# Substitutions in a minibinder against a DUF309 domain-containing protein

The binder covered a mostly helical surface of a DUF309 domain-containing protein from Planctomycetota, where tryptophans, histidines and aliphatic side chains lay alongside several arginines and lysines. Every statement about binding here was inferred from predicted structures, and neither structures nor outcomes were measured.

Target sequence, possibly one domain of the protein: MAENTRWRHALDLFNSGYAWEAHEAWESFWNALGRTTPEAQFVQGLIHLAAAGVKIREGKPQGVSRHTKRARELLGDLTAANPGGALGLAPESVSAVLAELEKSTPECWHTSRTPVVRVLDAPLRLAE

Starting minibinder, 63 residues: QLTVEEWEAEMGPLAYERFMEILEKNGGDAEATLREFKEYANRYYKHAIRLYELAKKILRQRQ

Modelled complex:
Amino acid sequence: MAENTRWRHALDLFNSGYAWEAHEAWESFWNALGRTTPEAQFVQGLIHLAAAGVKIREGKPQGVSRHTKRARELLGDLTAANPGGALGLAPESVSAVLAELEKSTPECWHTSRTPVVRVLDAPLRLAE
Amino acid sequence: QLTVEEWEAEMGPLAYERFMEILEKNGGDAEATLREFKEYANRYYKHAIRLYELAKKILRQRQ
Repeated sequence: MAENTRWRHALDLFNSGYAWEAHEAWESFWNALGRTTPEAQFVQGLIHLAAAGVKIREGKPQGVSRHTKRARELLGDLTAANPGGALGLAPESVSAVLAELEKSTPECWHTSRTPVVRVLDAPLRLAE
Repeated sequence: QLTVEEWEAEMGPLAYERFMEILEKNGGDAEATLREFKEYANRYYKHAIRLYELAKKILRQRQ
């Protein structure tokens, strides 16, 4: 997973503000993984992170809140109960993105679709 | 019968959310919802046929 060029590209899309494209890329991985595995659950959580980013750009606070909550549930706290691990991501980077989303308010959002802008400062990072 | 969370997992979260928004917009009208959702799915998803079939199943479950 961490060595896969397509996986790295999806991370780059998310980190660069291409939330819709990141969500598409992660759905493709998710469909390939089998829906009931811990890895699929983790990818589903990432899909919700991207979905929250999409909703920020659309200026839809209820959507942001719902997707952020689902992302938290699926990605979990930093516990051993997430046996798929972080799929090569640094767990603290996942926690940082979640925390930023949870603190985010509509007054800070860029709702313009052009140019592409990052909606979050915290990047998802591969583990060392 | 699938739960809301299971339908969300089957469709993907953005597609499911949009389907439910369209359903609410159309006051629960199944035909109008399917027509509008098909247009949305065709515009944004490579697997639009799969999404349309899932939308039909959701509407049947809700009857």

Initially, binder helix 1 placed E8 near target H48, R66 and R70, and A9 against target W30 and R35. Helix 2 set P13 and L14 on largely nonpolar surface, while E17 and E21 formed salt bridges with target K55 and K60, respectively. Binder Y44 and Y45 rested on target W20. Each variant was compared with the incumbent, the best design up to that point. All substitutions were in the binder.

(1) E5Y replaced a helix 1 glutamate that only grazed target R70. Predicted affinity increased, and the variant became the incumbent. The tyrosine lay against target R70 and hydrogen-bonded to target E73, suggesting that a ring with a polar tip made better use of this charged pair.

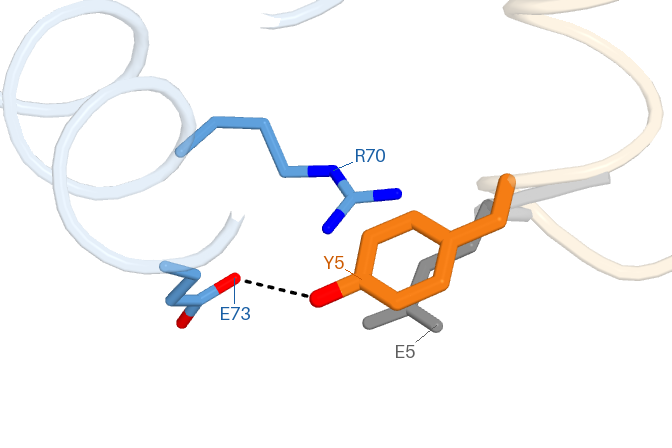
E5Y with target R70 and E73, showing the old side chain in gray, the new one in orange and target residues in blue. Here and below, any dashes link polar atoms that lie close in one sampled model; the text follows the consensus of the predictions, so the two can differ.

(2) P13H altered the helix 2 proline that rested on target I47 and H48. The predicted effect was negative, and proline stayed. No reliable binding arrangement emerged, although a larger, polar ring may have fitted poorly in the space proline occupied.

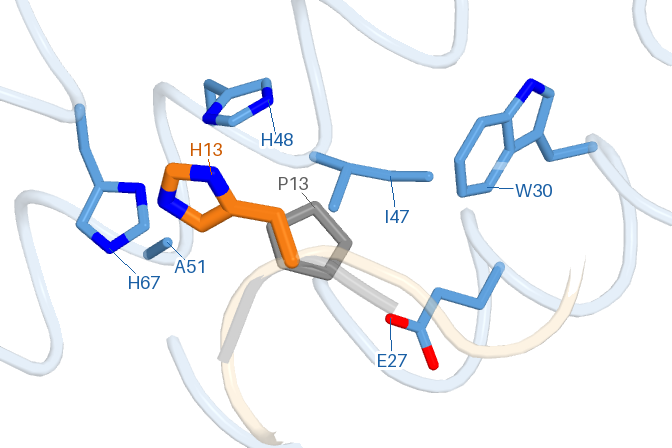
P13H laid onto the earlier design's pose, with target residues including W30, I47 and H48.

(3) E8Q removed the charge from a helix 1 residue that, in the incumbent, lightly touched target W30, H48 and R70. It was computed to be strongly unfavorable and was discarded. The variant's placement was uncertain. Since E8 had formed salt bridges with target R66 and R70 in the starting design, lost charge attraction was a plausible cause.

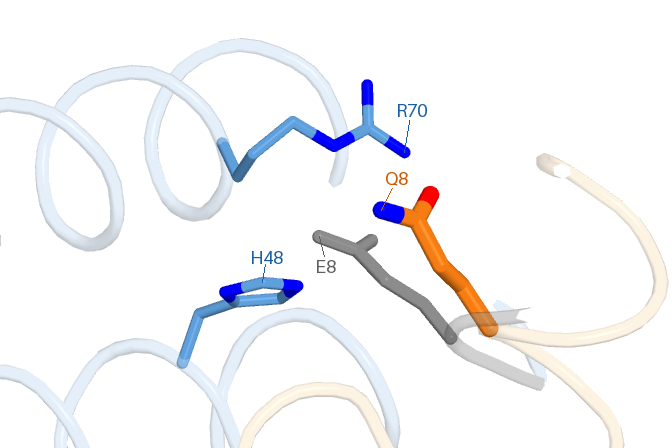
E8Q beside target H48 and R70.

(4) E10G removed a helix 1 side chain that just reached target R35. Predicted affinity decreased sharply, so the incumbent stood. The complex could not be modelled with confidence. So slight a contact hardly explained the loss, and glycine's flexibility may instead have destabilized the helix.

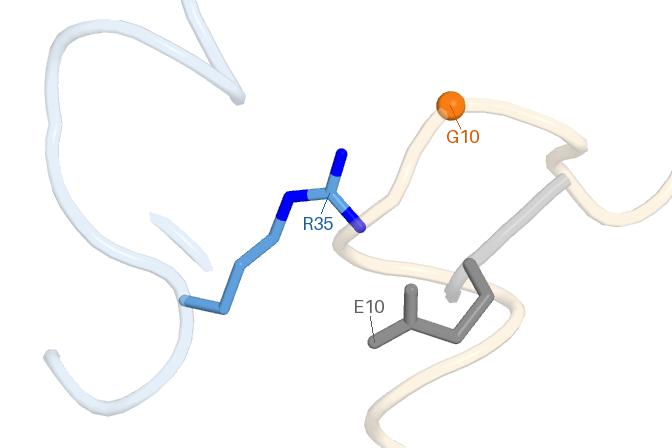
E10G superimposed on the earlier design's pose, near target R35.

(5) Y45S exchanged a loop tyrosine lying against target W20 for serine. The predicted effect was negative, and tyrosine was retained. New contacts could not be assigned, but serine was probably too small to replace an aromatic ring against the tryptophan.

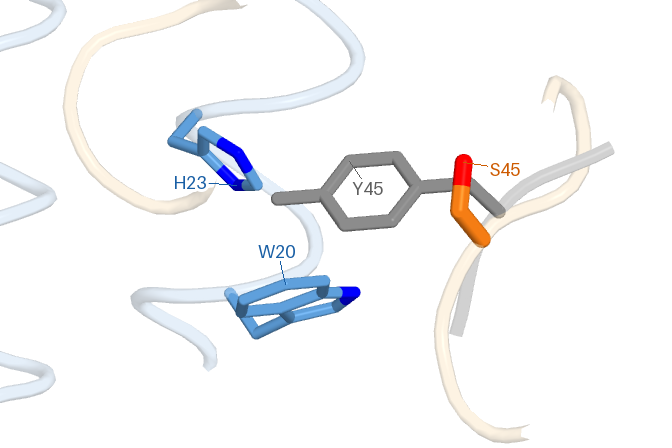
Y45S with target W20 and H23.

(6) E17H replaced a helix 2 glutamate that lay against target K55 and H67, formed salt bridges with target K55 and R66, and hydrogen-bonded to target H67. Predicted affinity was essentially unchanged, and the substitution was not adopted. Histidine kept only the packing against target H67, and binder A9 lost its contact with target W30. The glutamate's salt bridges therefore seemed to bring little net benefit.

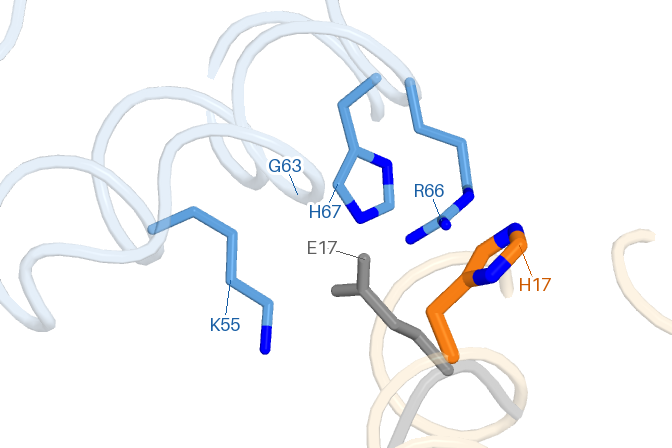
E17H among target K55, G63, R66 and H67.

(7) P13F put phenylalanine in place of the proline contacting target I47 and H48. This was computed to be unfavorable and was dropped. The binder had no well-defined position on the target. Together with P13H, the result suggested that a bulky ring suited this site poorly, whether polar or not.

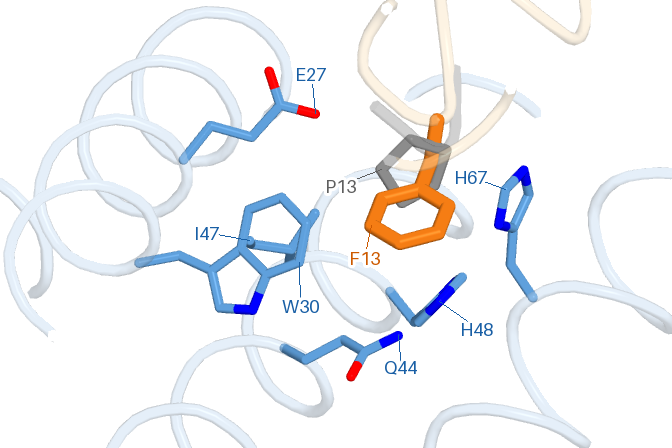
P13F with nearby target residues, including W30, I47, H48 and H67.

(8) I58L changed a helix 4 residue that had no persistent contact with the target. The predicted effect was positive, giving a new incumbent, E5Y+I58L. Leucine made no lasting contact either, so the interface did not explain the gain. Its greater helix propensity or altered packing within the binder may have contributed.

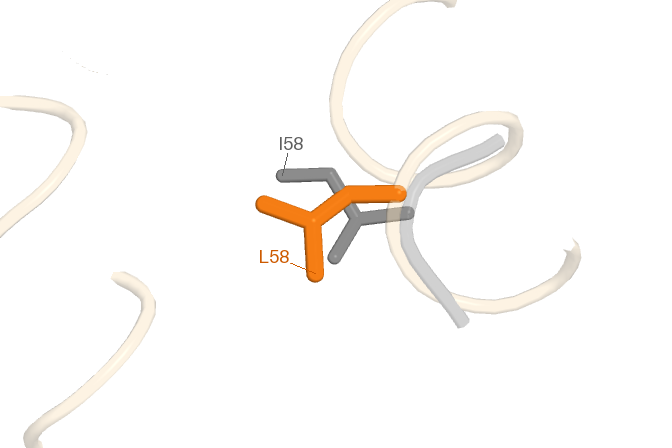
I58L, with no target residue close enough to be drawn.

(9) E17T shortened and neutralized the glutamate that paired with target K55 and R66 and hydrogen-bonded to target H67. Predicted affinity increased greatly, and the incumbent became E5Y+E17T+I58L. Threonine still lay against target K55 and H67 and formed hydrogen bonds with target R66 and H67, while binder Y16 gained packing against target R66. A compact hydroxyl-bearing side chain may have satisfied these polar groups without the cost of stripping water from a carboxylate, a fit that histidine had not offered.

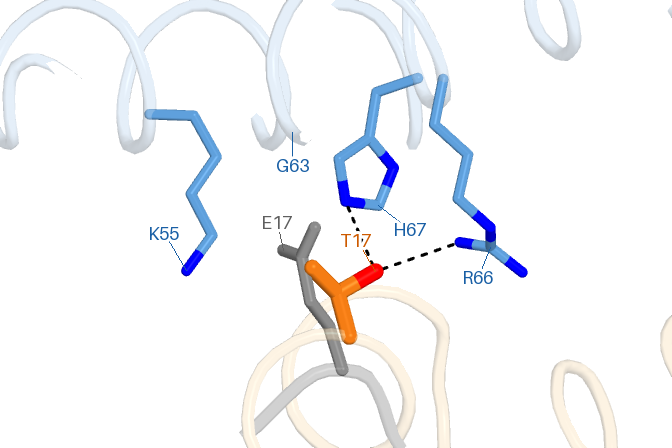
E17T with target K55, G63, R66 and H67.

(10) E24R reversed the charge of a helix 2 residue in marginal contact with target Q62. The predicted effect was strongly negative, and glutamate remained. No dependable model of the complex was obtained. Added positive charge may have been repelled by the target's lysine- and arginine-rich surface.

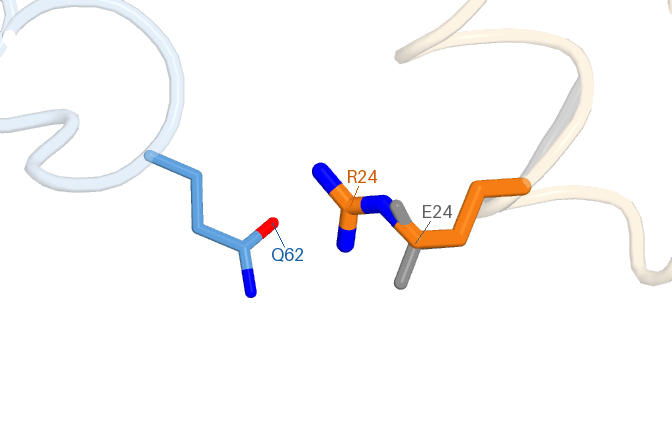
E24R placed on the earlier design's pose, beside target Q62.

(11) P13E introduced an acid at the proline, which in this incumbent contacted target W30 as well as I47 and H48. A large decrease in predicted affinity followed, and the variant was set aside. Its contacts were unresolved, but confining a charge against these largely nonpolar neighbors was probably costly.

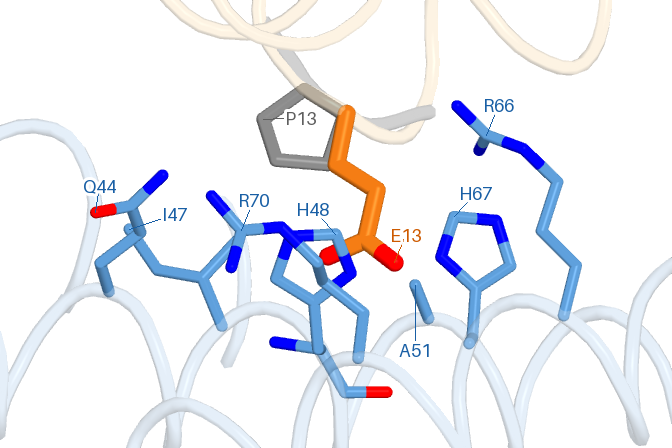
E13 of variant P13E laid onto the earlier design's pose, with target residues including I47, H48, R66 and R70.

(12) P13K placed a base at the same position, where proline met target W30, I47 and H48. It was computed to be highly unfavorable, leaving the incumbent in place. Again the binder could not be positioned reliably. Losses with both charges and both rings pointed to a need for proline's compact shape or its backbone constraint.

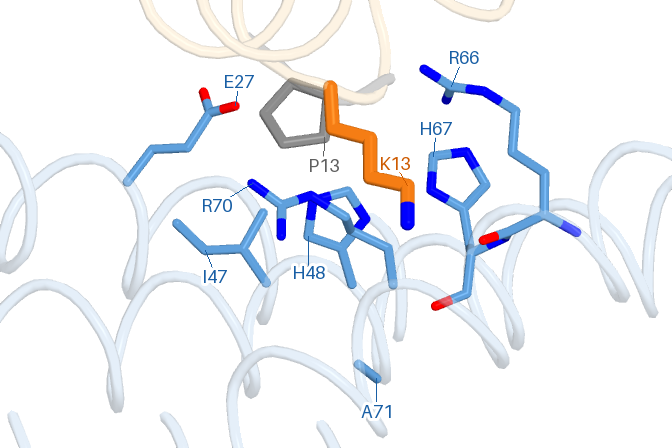
P13K overlaid on the earlier design's pose, with target residues including E27, I47, H48 and H67.

(13) L14V shortened the helix 2 leucine nestled among target W20, H23, A51 and V54. Predicted affinity decreased steeply, and leucine was kept. The bound arrangement was uncertain. Valine, which is β-branched and less suited to helices, may have failed to fill this pocket.

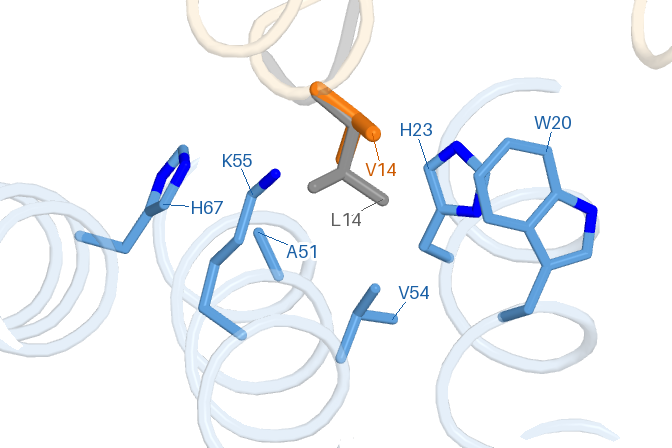
L14V set on the earlier design's pose, with target residues including W20, H23, A51 and V54.

(14) R18I replaced a helix 2 arginine that formed a salt bridge with target E58 but sat near the like charges of target K55 and K60. The predicted effect was about neutral, and arginine stayed. Isoleucine contacted target W20, while binder T17 lost its packing against target K55. The new contact and relief from repulsion may have roughly balanced the lost interactions.

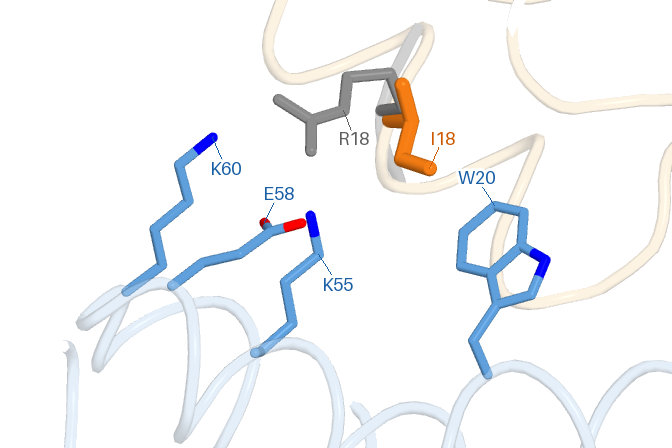
R18I among target W20, K55, E58 and K60.

(15) A9G removed the methyl group of a helix 1 alanine that touched target W30 and hydrogen-bonded through its backbone to target R35. The change was computed to be very unfavorable and was not carried forward. No trustworthy placement was found. Glycine could in principle keep the backbone bond, so lost packing or a looser helix was the likelier cause.

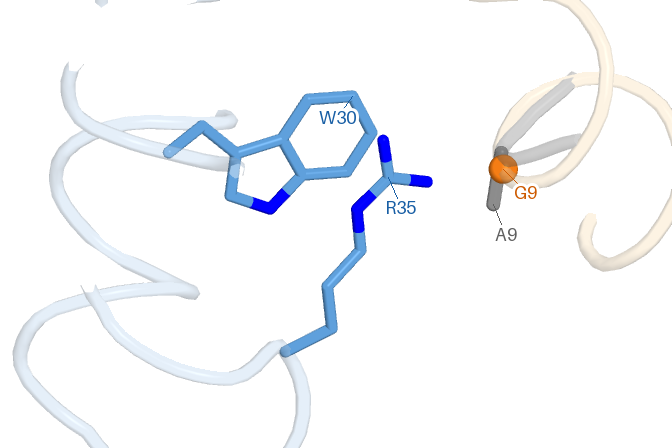
A9G laid onto the earlier design's pose, next to target W30 and R35.

(16) K25E reversed a charge on helix 2 at a position without consistent target contact. Predicted affinity increased, and the substitution joined the incumbent. Glutamate also had no steady partner, although binder R18 no longer sat close to the like charge of target K55. A more negative binder may have better complemented this basic surface, in keeping with the E24R result.

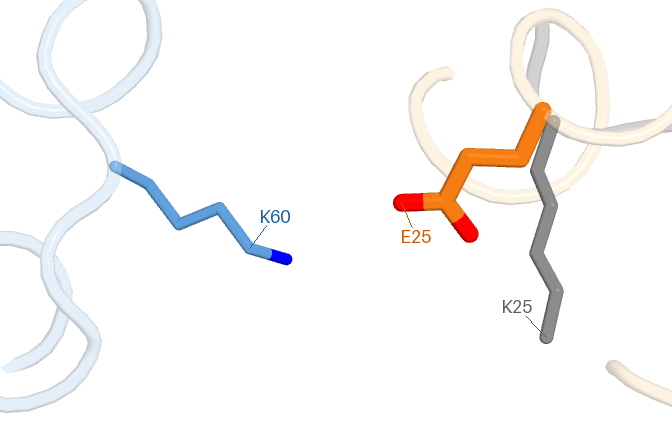
K25E with target K60.

(17) L14M substituted methionine for the leucine contacting target W20, H23, A51 and V54. The predicted effect was negative, so the incumbent was unchanged. Methionine reached the same residues, binder E8 gained a hydrogen bond to target Q44 and packing against target R70, and binder P13 gained contact with target W30. These additions did not explain the decline, which may have reflected the cost of ordering a more flexible side chain.

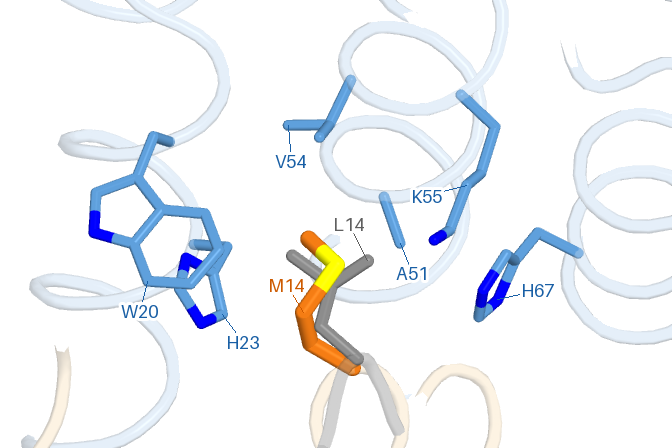
L14M with surrounding target residues, including W20, H23, A51 and V54.

(18) E24Q neutralized the binder glutamate that brushed target Q62. Predicted affinity stayed about level, and the substitution was not kept. Glutamine made the same faint contact. The acid thus appeared dispensable, and the loss with E24R more likely arose from arginine's charge or bulk.

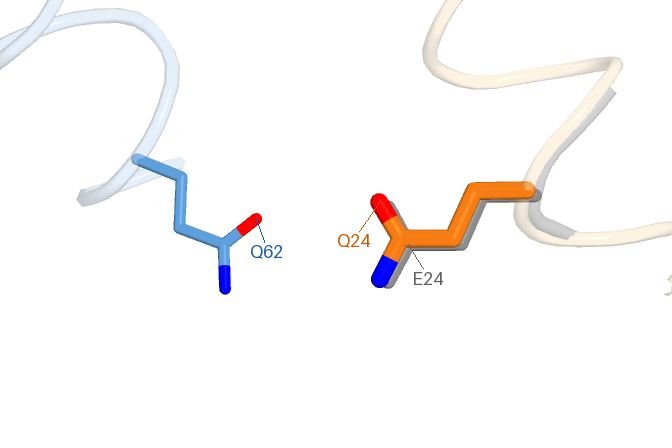
E24Q beside target Q62.

The best design overall was E5Y+E17T+K25E+I58L. Its predicted affinity was far higher than that of the starting design, and its interface was modelled with confidence.

Final sequence: QLTVYEWEAEMGPLAYTRFMEILEENGGDAEATLREFKEYANRYYKHAIRLYELAKKLLRQRQ

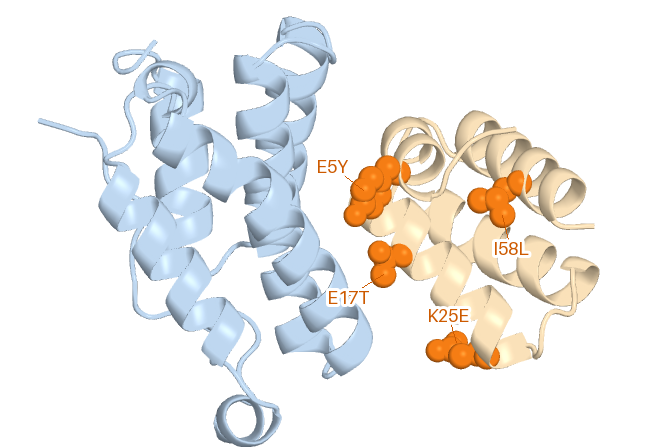
The whole final complex, with the target in pale blue, the binder in pale orange and side chains that differ from the start as orange spheres.

The predictions favored a closely fitted nonpolar center: binder A9 on target W30, P13 on target I47 and H48, L14 among target W20, H23, A51 and V54, and an aromatic Y45 on target W20. Around it, they favored tyrosine at binder position 5 for target R70 and E73, an acid at position 8 for target R66 and R70, and a small hydrogen-bonding threonine at position 17 for target R66 and H67. Binder Y16, E21 and Y44 also contacted the target but were not varied. Away from direct contact, glutamate at position 25 and leucine at 58 were preferred, while positions 18 and 24 each tolerated an uncharged replacement. The predictions argued against glycine at binder positions 9 and 10, bulky or charged residues at 13, a shorter or more flexible side chain at 14, and arginine at 24.